Designing a minibinder against a bacterial GNAT superfamily N-acetyltransferase

The site on this N-acetyltransferase posed a problem of mixed chemistry: exposed nonpolar side chains lay among acidic and basic ones. A binder had to cover the former while accommodating neighbouring charges that are costly to strip of water. All structures and binding effects described here were computed from modelled interfaces, and none was measured.

Target sequence: MSNLTVRHAKIVDAPEIAVCLSALGYGTECSLVSERLASFADSSTDAVFVASASDLTSMLGVVSVHLLPLFHTTGLLGRITSLAVNPSTHGKGVGKALVSAAEQWAWGKGAKRMEVTSGDHRPAAHGFYQAVGYSLDERRFIKHAAKAS

Starting binder, 90 residues: NAAEKLIKMFRELRKDADELQQANDKGEIIDETRIKRIKKLLKALKKLAKKLKNDPEAQKKYGIDFETLAARLKFYADFAKKFEEEAKKQ

A model of the two together, with the target as the first chain:
């Protein structure tokens, strides 16, 4: 892996991104990825980065990051909501490069801190985030909408 | 061989689609010739996919997953249809 490039995602990346997200287990449709990329194209508070090799026949990974205002303090919260890395590139620094790009983007936008929600019971993901400087801080509570909507 | 040709043609297809998208983002008139090339590449890719469906050794050697292939073909078909419809408004 000699020519790792990390850049903002383009709409034409959607099928390759969908493949990467499937490796994370989401089963995400390419049409949803395309819709999200289009809606984020002019956003100042949402970003998606992709990692690719120079020959660009496959996507190595993808990260999404978003800015939230904090009601009770100044500054913004930068939150990573998706990080997917092609398993064939595991251990080659793709995840670290993607997280770094998300962080630099968020810091440049005035984010005060970064947060990520790791998978429920995935210790390997916890080890990765700790290795790149994240601390386990608090638990997350989740409530799902009723199906009557 | 058919697998190598398929991979090369997806690269060509992606390049054409990306250029069409970039030109449209700049406000340029939609290039109907590029839409026709994309549709021609899609037709040829369908034929190659059909040929490779009966060649599991080539599929394994080149890492061809037919679910991923189908998703790619559908994306570019929808992409071409979108731009075809927008071109009619010019």
């Amino acid at each position: 892996m000699s020519n790792l490039t990390v850049r903002h995602a383009k709409i034409v990346d959607a099928p390759e991104i969908a493949v990467c997200l499937s490796a994370l287990g989401y089963g995400t449709e390419c049409s949803l990825v395309s819709e999200r990329l289009a809606s984020f194209a002019d956003s100042s508070t949402d970003a998606v980065f992709v990692a690719s090799a120079s020959d660009l026949t496959s996507m190595l990974g993808v990260v999404s990051v978003h800015l939230l205002p904090l009601f009770h303090t100044t500054g913004l919260l930068g939150r990573i909501t998706s990080l997917a890395v092609n398993p064939s590139t595991h251990g080659k620094g793709v995840g670290k490069a993607l997280v770094s790009a998300a962080e630099q983007w968020a810091w440049g936008k005035g984010a005060k801190r970064m947060e990520v929600t790791s998978g429920d019971h995935r210790p390997a993901a916890h080890g990765f985030y700790q290795a790149v400087g994240y601390s386990l801080d608090e638990r997350r509570f989740i409530k799902h909408a009723a199906k009557a909507s | 061989n058919a697998a190598e040709k398929l991979i090369k043609m997806f690269r060509e297809l992606r390049k054409d689609a990306d250029e069409l998208q970039q030109a449209n983002d700049k406000g340029e008139i939609i290039d109907e010739t590029r839409i026709k090339r994309i549709k021609k590449l899609l037709k040829a890719l369908k034929k190659l996919a059909k040929k490779l469906k009966n060649d599991p050794e080539a599929q394994k050697k080149y890492g061809i997953d037919f679910e991923t292939l189908a998703a790619r073909l559908k994306f570019y078909a929808d992409f071409a249809k979108k731009f075809e419809e927008e071109a009619k408004k010019q």

The starting binder, the first lead, met the target with two helices. On helix 1, R11 lay against target T57, R14 formed salt bridges with target D13 and E16, and D18 paired with target K10. On helix 4, T68 touched target V19, R72 rested on target P15, and F75 covered target V12, A14, P15 and C30. Each round mutated the current lead and was compared with it.

(1) Engineered into the current lead, A17→W/F75→V was predicted to roughly preserve binding. On helix 1, A17 had only grazed target V12, whereas tryptophan covered V12 and P15. On helix 4, valine kept target P15 and C30, gave up V12 and A14, and reached V19. The binder shifted, gaining contacts with target D55 and L56 but losing its salt bridges to target E16 and K10. Gains and losses may have cancelled, and the lead was unchanged.

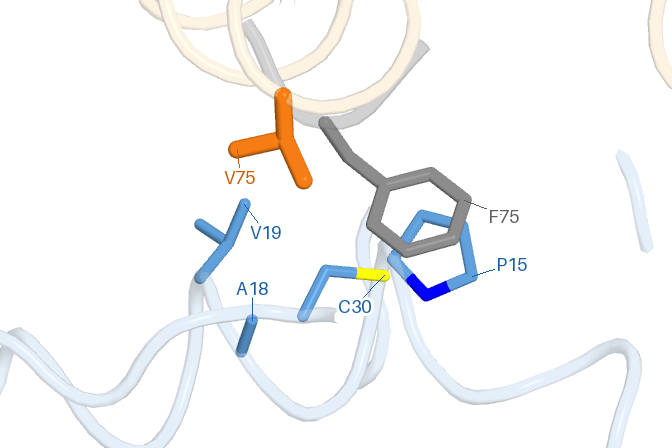
F75→V near target P15, A18, V19 and C30, with the old binder laid onto the new pose, the old side chain gray, the new one orange and target residues blue. Dashes in these pictures mark polar contacts in a single prediction; the text counts only contacts that most of the models share.

(2) Predicted binding after R14→M/D18→Q was worse than that of the current lead. Both mutations removed a charge from helix 1, where R14 had paired with target D13 and E16, and D18 with target K10. The variant could not be placed reliably, so the lost charge pairing was only a likely cause. Neither mutation was kept.

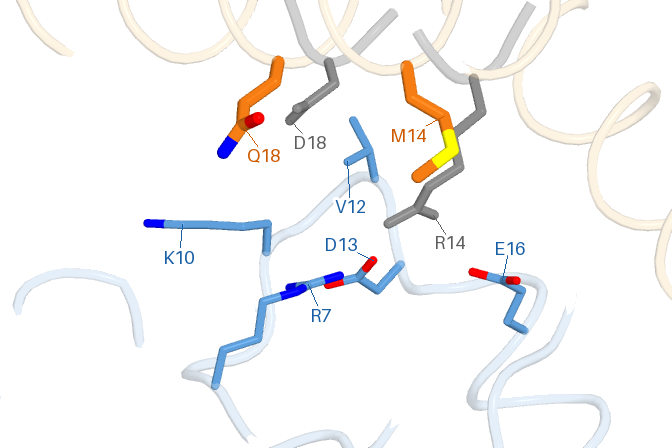
R14→M/D18→Q with target R7, K10, V12, D13 and E16.

(3) Carrying R72→Y, the binder was expected to bind the target less readily. Arginine had rested on target P15, next to the acidic E16. No dependable pose emerged for tyrosine, whose rigid ring may have suited this partly polar spot less well than a flexible chain. R72 stayed.

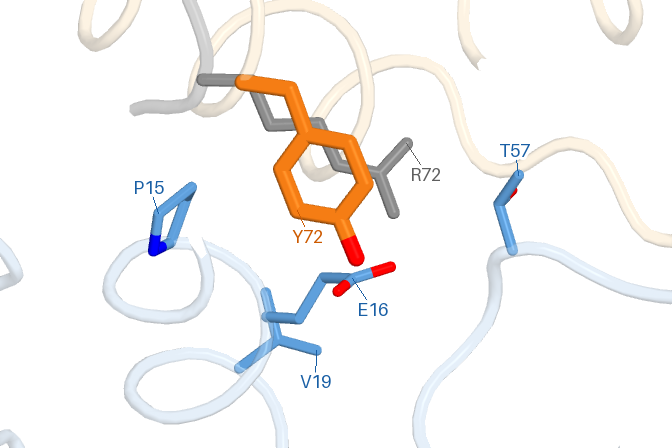
R72→Y with target P15, E16, V19 and T57.

(4) The result for R14→K/F79→Q was a large deterioration in predicted binding, and the pair was dropped. R14 had supplemented its salt bridges with a hydrogen bond to the backbone of target V12, while F79 on helix 4 had only brushed V12. Lysine retains the charge but lacks arginine's broad hydrogen-bonding group. With the new arrangement unresolved, however, either mutation could have been responsible.

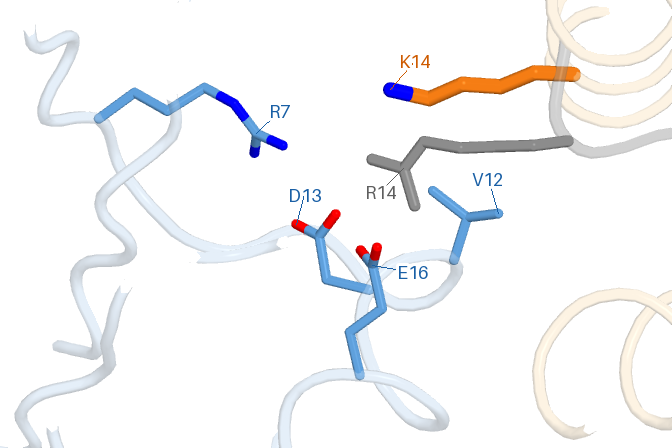
R14→K with target R7, V12, D13 and E16.

(5) As for R72→Y/F75→V, the binder ended up with far worse predicted binding and no well-defined pose. The loss exceeded that from R72→Y alone, suggesting that valine could not replace the phenyl ring over target V12, A14, P15 and C30. In round 1, tryptophan may have made up for the missing bulk. The lead stood.

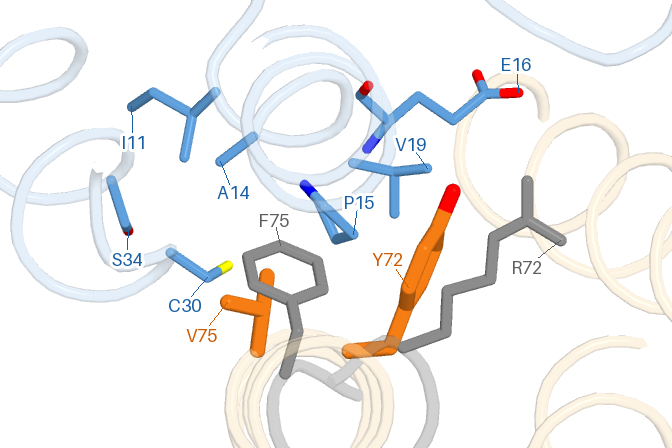
R72→Y/F75→V with target I11, A14, P15, E16, V19, C30 and S34.

(6) Introducing R11→S/R72→A decreased the binder's predicted affinity. The arginines had lain against target T57 and P15, respectively, and such short replacements would probably have reached less of either. The model left the new contacts uncertain and the two effects could not be separated. Both arginines were retained.

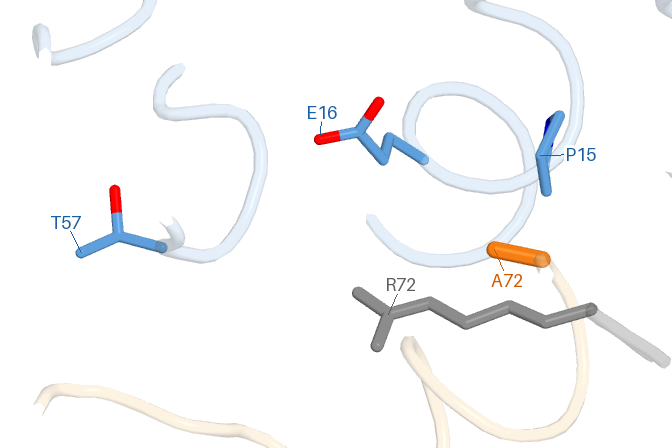
R72→A with target P15, E16 and T57.

(7) Built into the current lead, R14→Q loosened modelled binding and was discarded. Glutamine can donate hydrogen bonds, but it is shorter than arginine and cannot form salt bridges with target D13 or E16. Although its placement was unclear, this single mutation suggested that polarity alone was insufficient here.

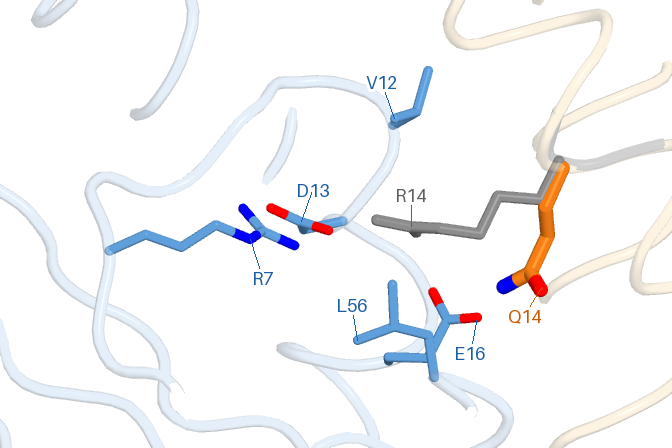
R14→Q, laid onto the earlier design's pose, with target R7, V12, D13, E16 and L56.

(8) Computed binding after A17→S/F75→Y fell below that of the current lead. Each mutation added a hydroxyl near nonpolar target surface, one at the edge of V12 and the other on the ring covering V12, A14, P15 and C30. Burying an unpaired hydroxyl is costly, but no trustworthy pose was available to test that explanation. The pair was set aside.

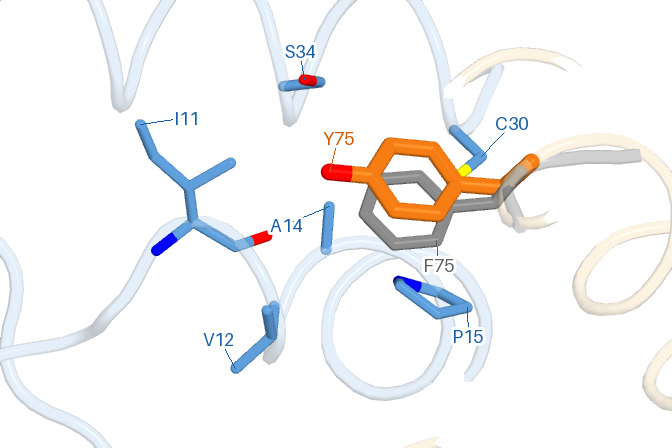
F75→Y, laid onto the earlier design's pose, with target I11, V12, A14, P15, C30 and S34.

(9) With F75→L, the binder was predicted to bind far less readily, and it adopted no settled position on the target. Leucine remained hydrophobic, so the patch around target P15 and C30 seemed to favor the size and flat face of phenylalanine as well. F75 was kept.

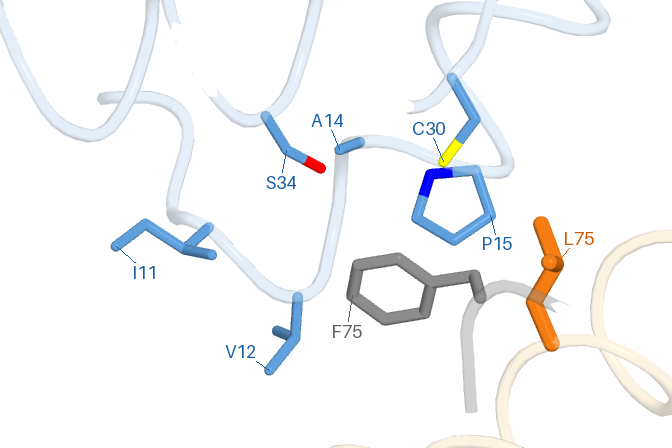
F75→L with target I11, V12, A14, P15, C30 and S34.

(10) The outcome for R11→H/D18→E was that predicted binding deteriorated. Histidine shortened the side chain that had met target T57, and glutamate lengthened the one that had touched target V12 and paired with K10. The acidic charge survived, so altered reach may have mattered, but the pose was too uncertain to implicate either position. Neither was carried forward.

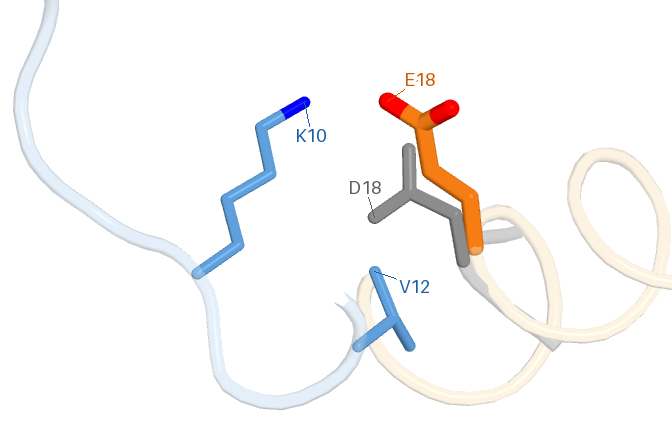
D18→E, laid onto the earlier design's pose, with target K10 and V12.

(11) As for L69→T, the binder ended up with far better predicted binding, and this variant became the current lead. Neither leucine nor threonine at this helix 4 position made a lasting contact with the target. Elsewhere, binder E67 came to rest on target V19, and R14 lost its salt bridge to target E16. These contacts did not explain so large a gain; the smaller, more polar residue may have changed how helix 4 sat within the binder.

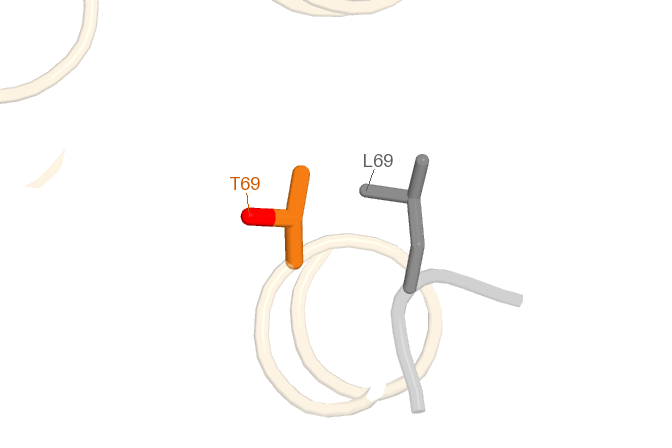
L69→T, with no target residue close enough to be drawn.

(12) Introducing R14→F greatly decreased predicted affinity. Arginine had touched target V12 and paired with D13, despite lying near the like-charged target R7. Phenylalanine still touched V12 and D13 but offered the acid no countercharge. Binder E67 also lost target V19, and F75 lost a contact it had with target I11 in the current lead. The salt bridge apparently outweighed any repulsion from R7, and R14 remained.

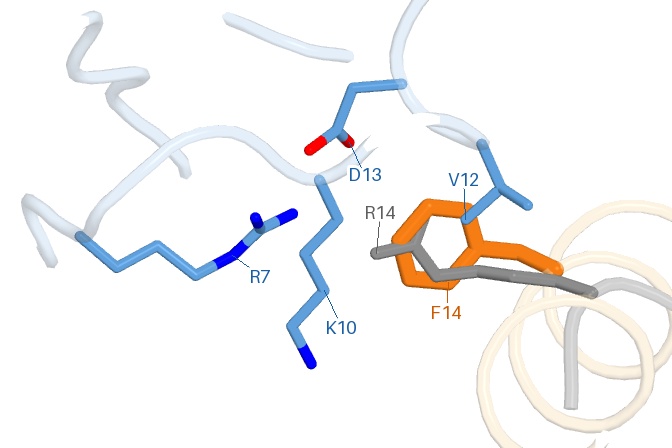
R14→F with target R7, K10, V12 and D13.

(13) Engineered into the current lead, T68→I/R72→S was predicted to loosen binding greatly. T68 had only skimmed target E16 and V19, but R72 by now lay across target P15 and E16, formed a salt bridge with E16 and hydrogen-bonded to the T57 backbone. Serine was probably too short for these roles, although isoleucine beside an acid could also have contributed. The variant had no reliable pose and was dropped.

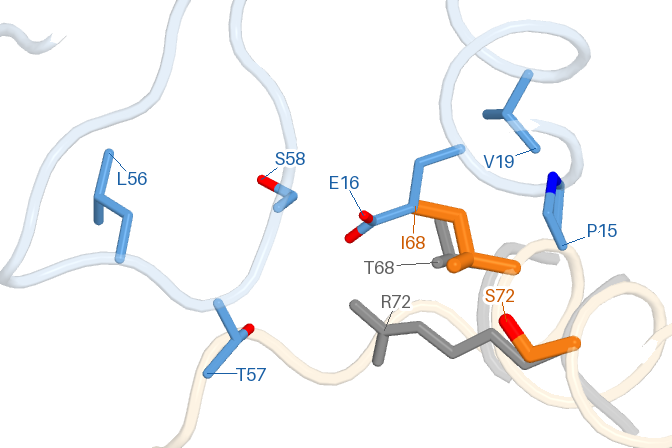
T68→I/R72→S with target P15, E16, V19, L56, T57 and S58.

(14) Predicted binding after N24→L/R72→A was far worse than that of the current lead. N24, on helix 1, had no persistent target contact, whereas alanine removed the side chain engaging target P15, E16 and T57. That made position 72 the likelier cause, though the variant's contacts could not be established. The lead was unchanged.

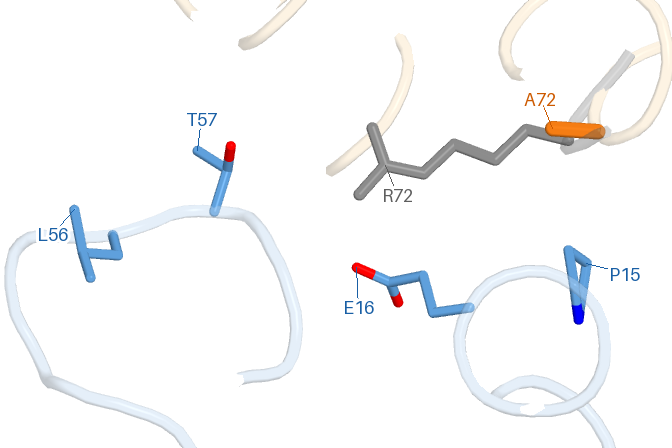
R72→A with target P15, E16, L56 and T57.

(15) Bearing F75→L, now alongside T69, the binder was expected to bind far less readily. The ring had spanned target I11, V12, A14, P15 and C30, and leucine again yielded no credible pose. The preference for phenylalanine thus held in both backgrounds, and F75 stayed.

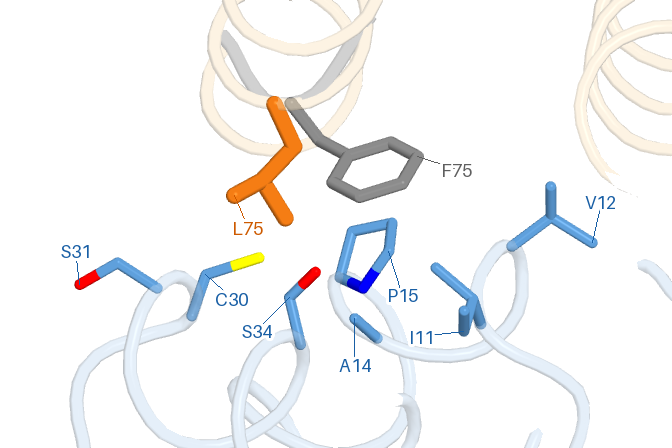
F75→L, laid onto the earlier design's pose, with target I11, V12, A14, P15, C30, S31 and S34.

(16) The result for E67→K/R72→Q was that predicted binding improved, and both helix 4 mutations entered the lead. Lysine only grazed target V19, on which glutamate had rested. Glutamine still lay across target P15 and E16, exchanging the salt bridge for a hydrogen bond to E16. It gave up arginine's bond to target T57, but the backbones of binder loop residues G63 and D65 now hydrogen-bonded to that residue. Position 72 therefore seemed not to require a charge, although neither mutation could be credited alone.

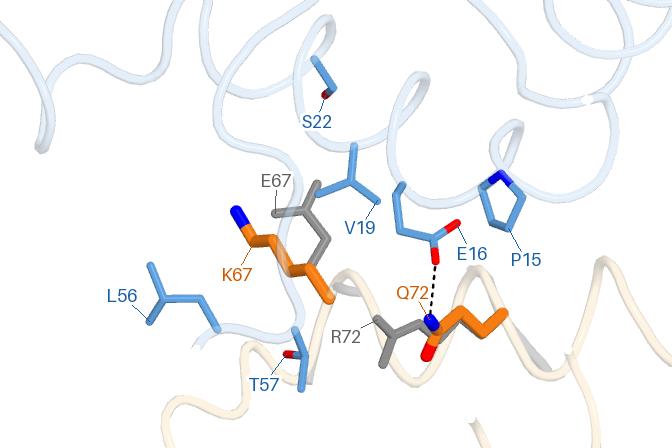
E67→K/R72→Q with target P15, E16, V19, S22, L56 and T57.

(17) As for I7→L/Q21→L, the binder ended up with better predicted binding, and both helix 1 mutations were kept. Position 7 touched target T57 only lightly before and after. Position 21 remained against target I11, now offering a nonpolar partner in place of an amide, a plausible but unisolated source of the gain. Binder T68 also settled against target E16, while binder D25 came near the like-charged target D42.

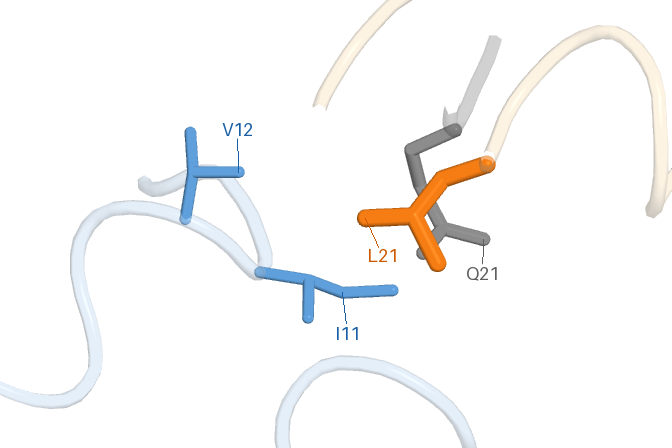
Q21→L with target I11 and V12.

The best design overall carried I7→L/Q21→L/E67→K/L69→T/R72→Q. Its interface was modelled with confidence, and its predicted binding was far better than that of the starting binder.

Final binder: NAAEKLLKMFRELRKDADELLQANDKGEIIDETRIKRIKKLLKALKKLAKKLKNDPEAQKKYGIDFKTTAAQLKFYADFAKKFEEEAKKQ

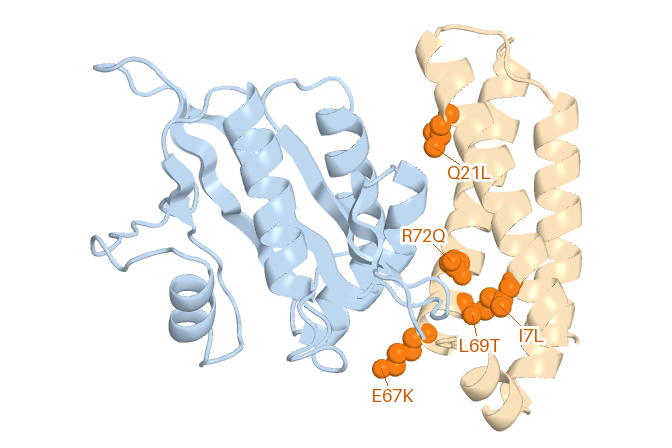
The whole final complex, with the target pale blue, the binder pale orange and side chains that differ from the start as orange spheres.

For this target, the predictions favored phenylalanine at binder position 75, over target V12, P15 and C30, and arginine at 14, paired with target D13. They also favored a long, flexible, polar side chain at 72, able to cover target P15 and bond to E16, as glutamine did in the presence of K67. Threonine at 69 was strongly preferred to leucine despite lying outside the contact surface. With less direct evidence, they supported aspartate at 18 opposite target K10, leucine at 21 against target I11, and a loop at 63–65 whose backbone could bond to target T57. They argued against leucine at 75, neutral replacements at 14 and tyrosine at 72, and, from paired mutations only, against valine or tyrosine at 75, lysine at 14 and very short side chains at 72.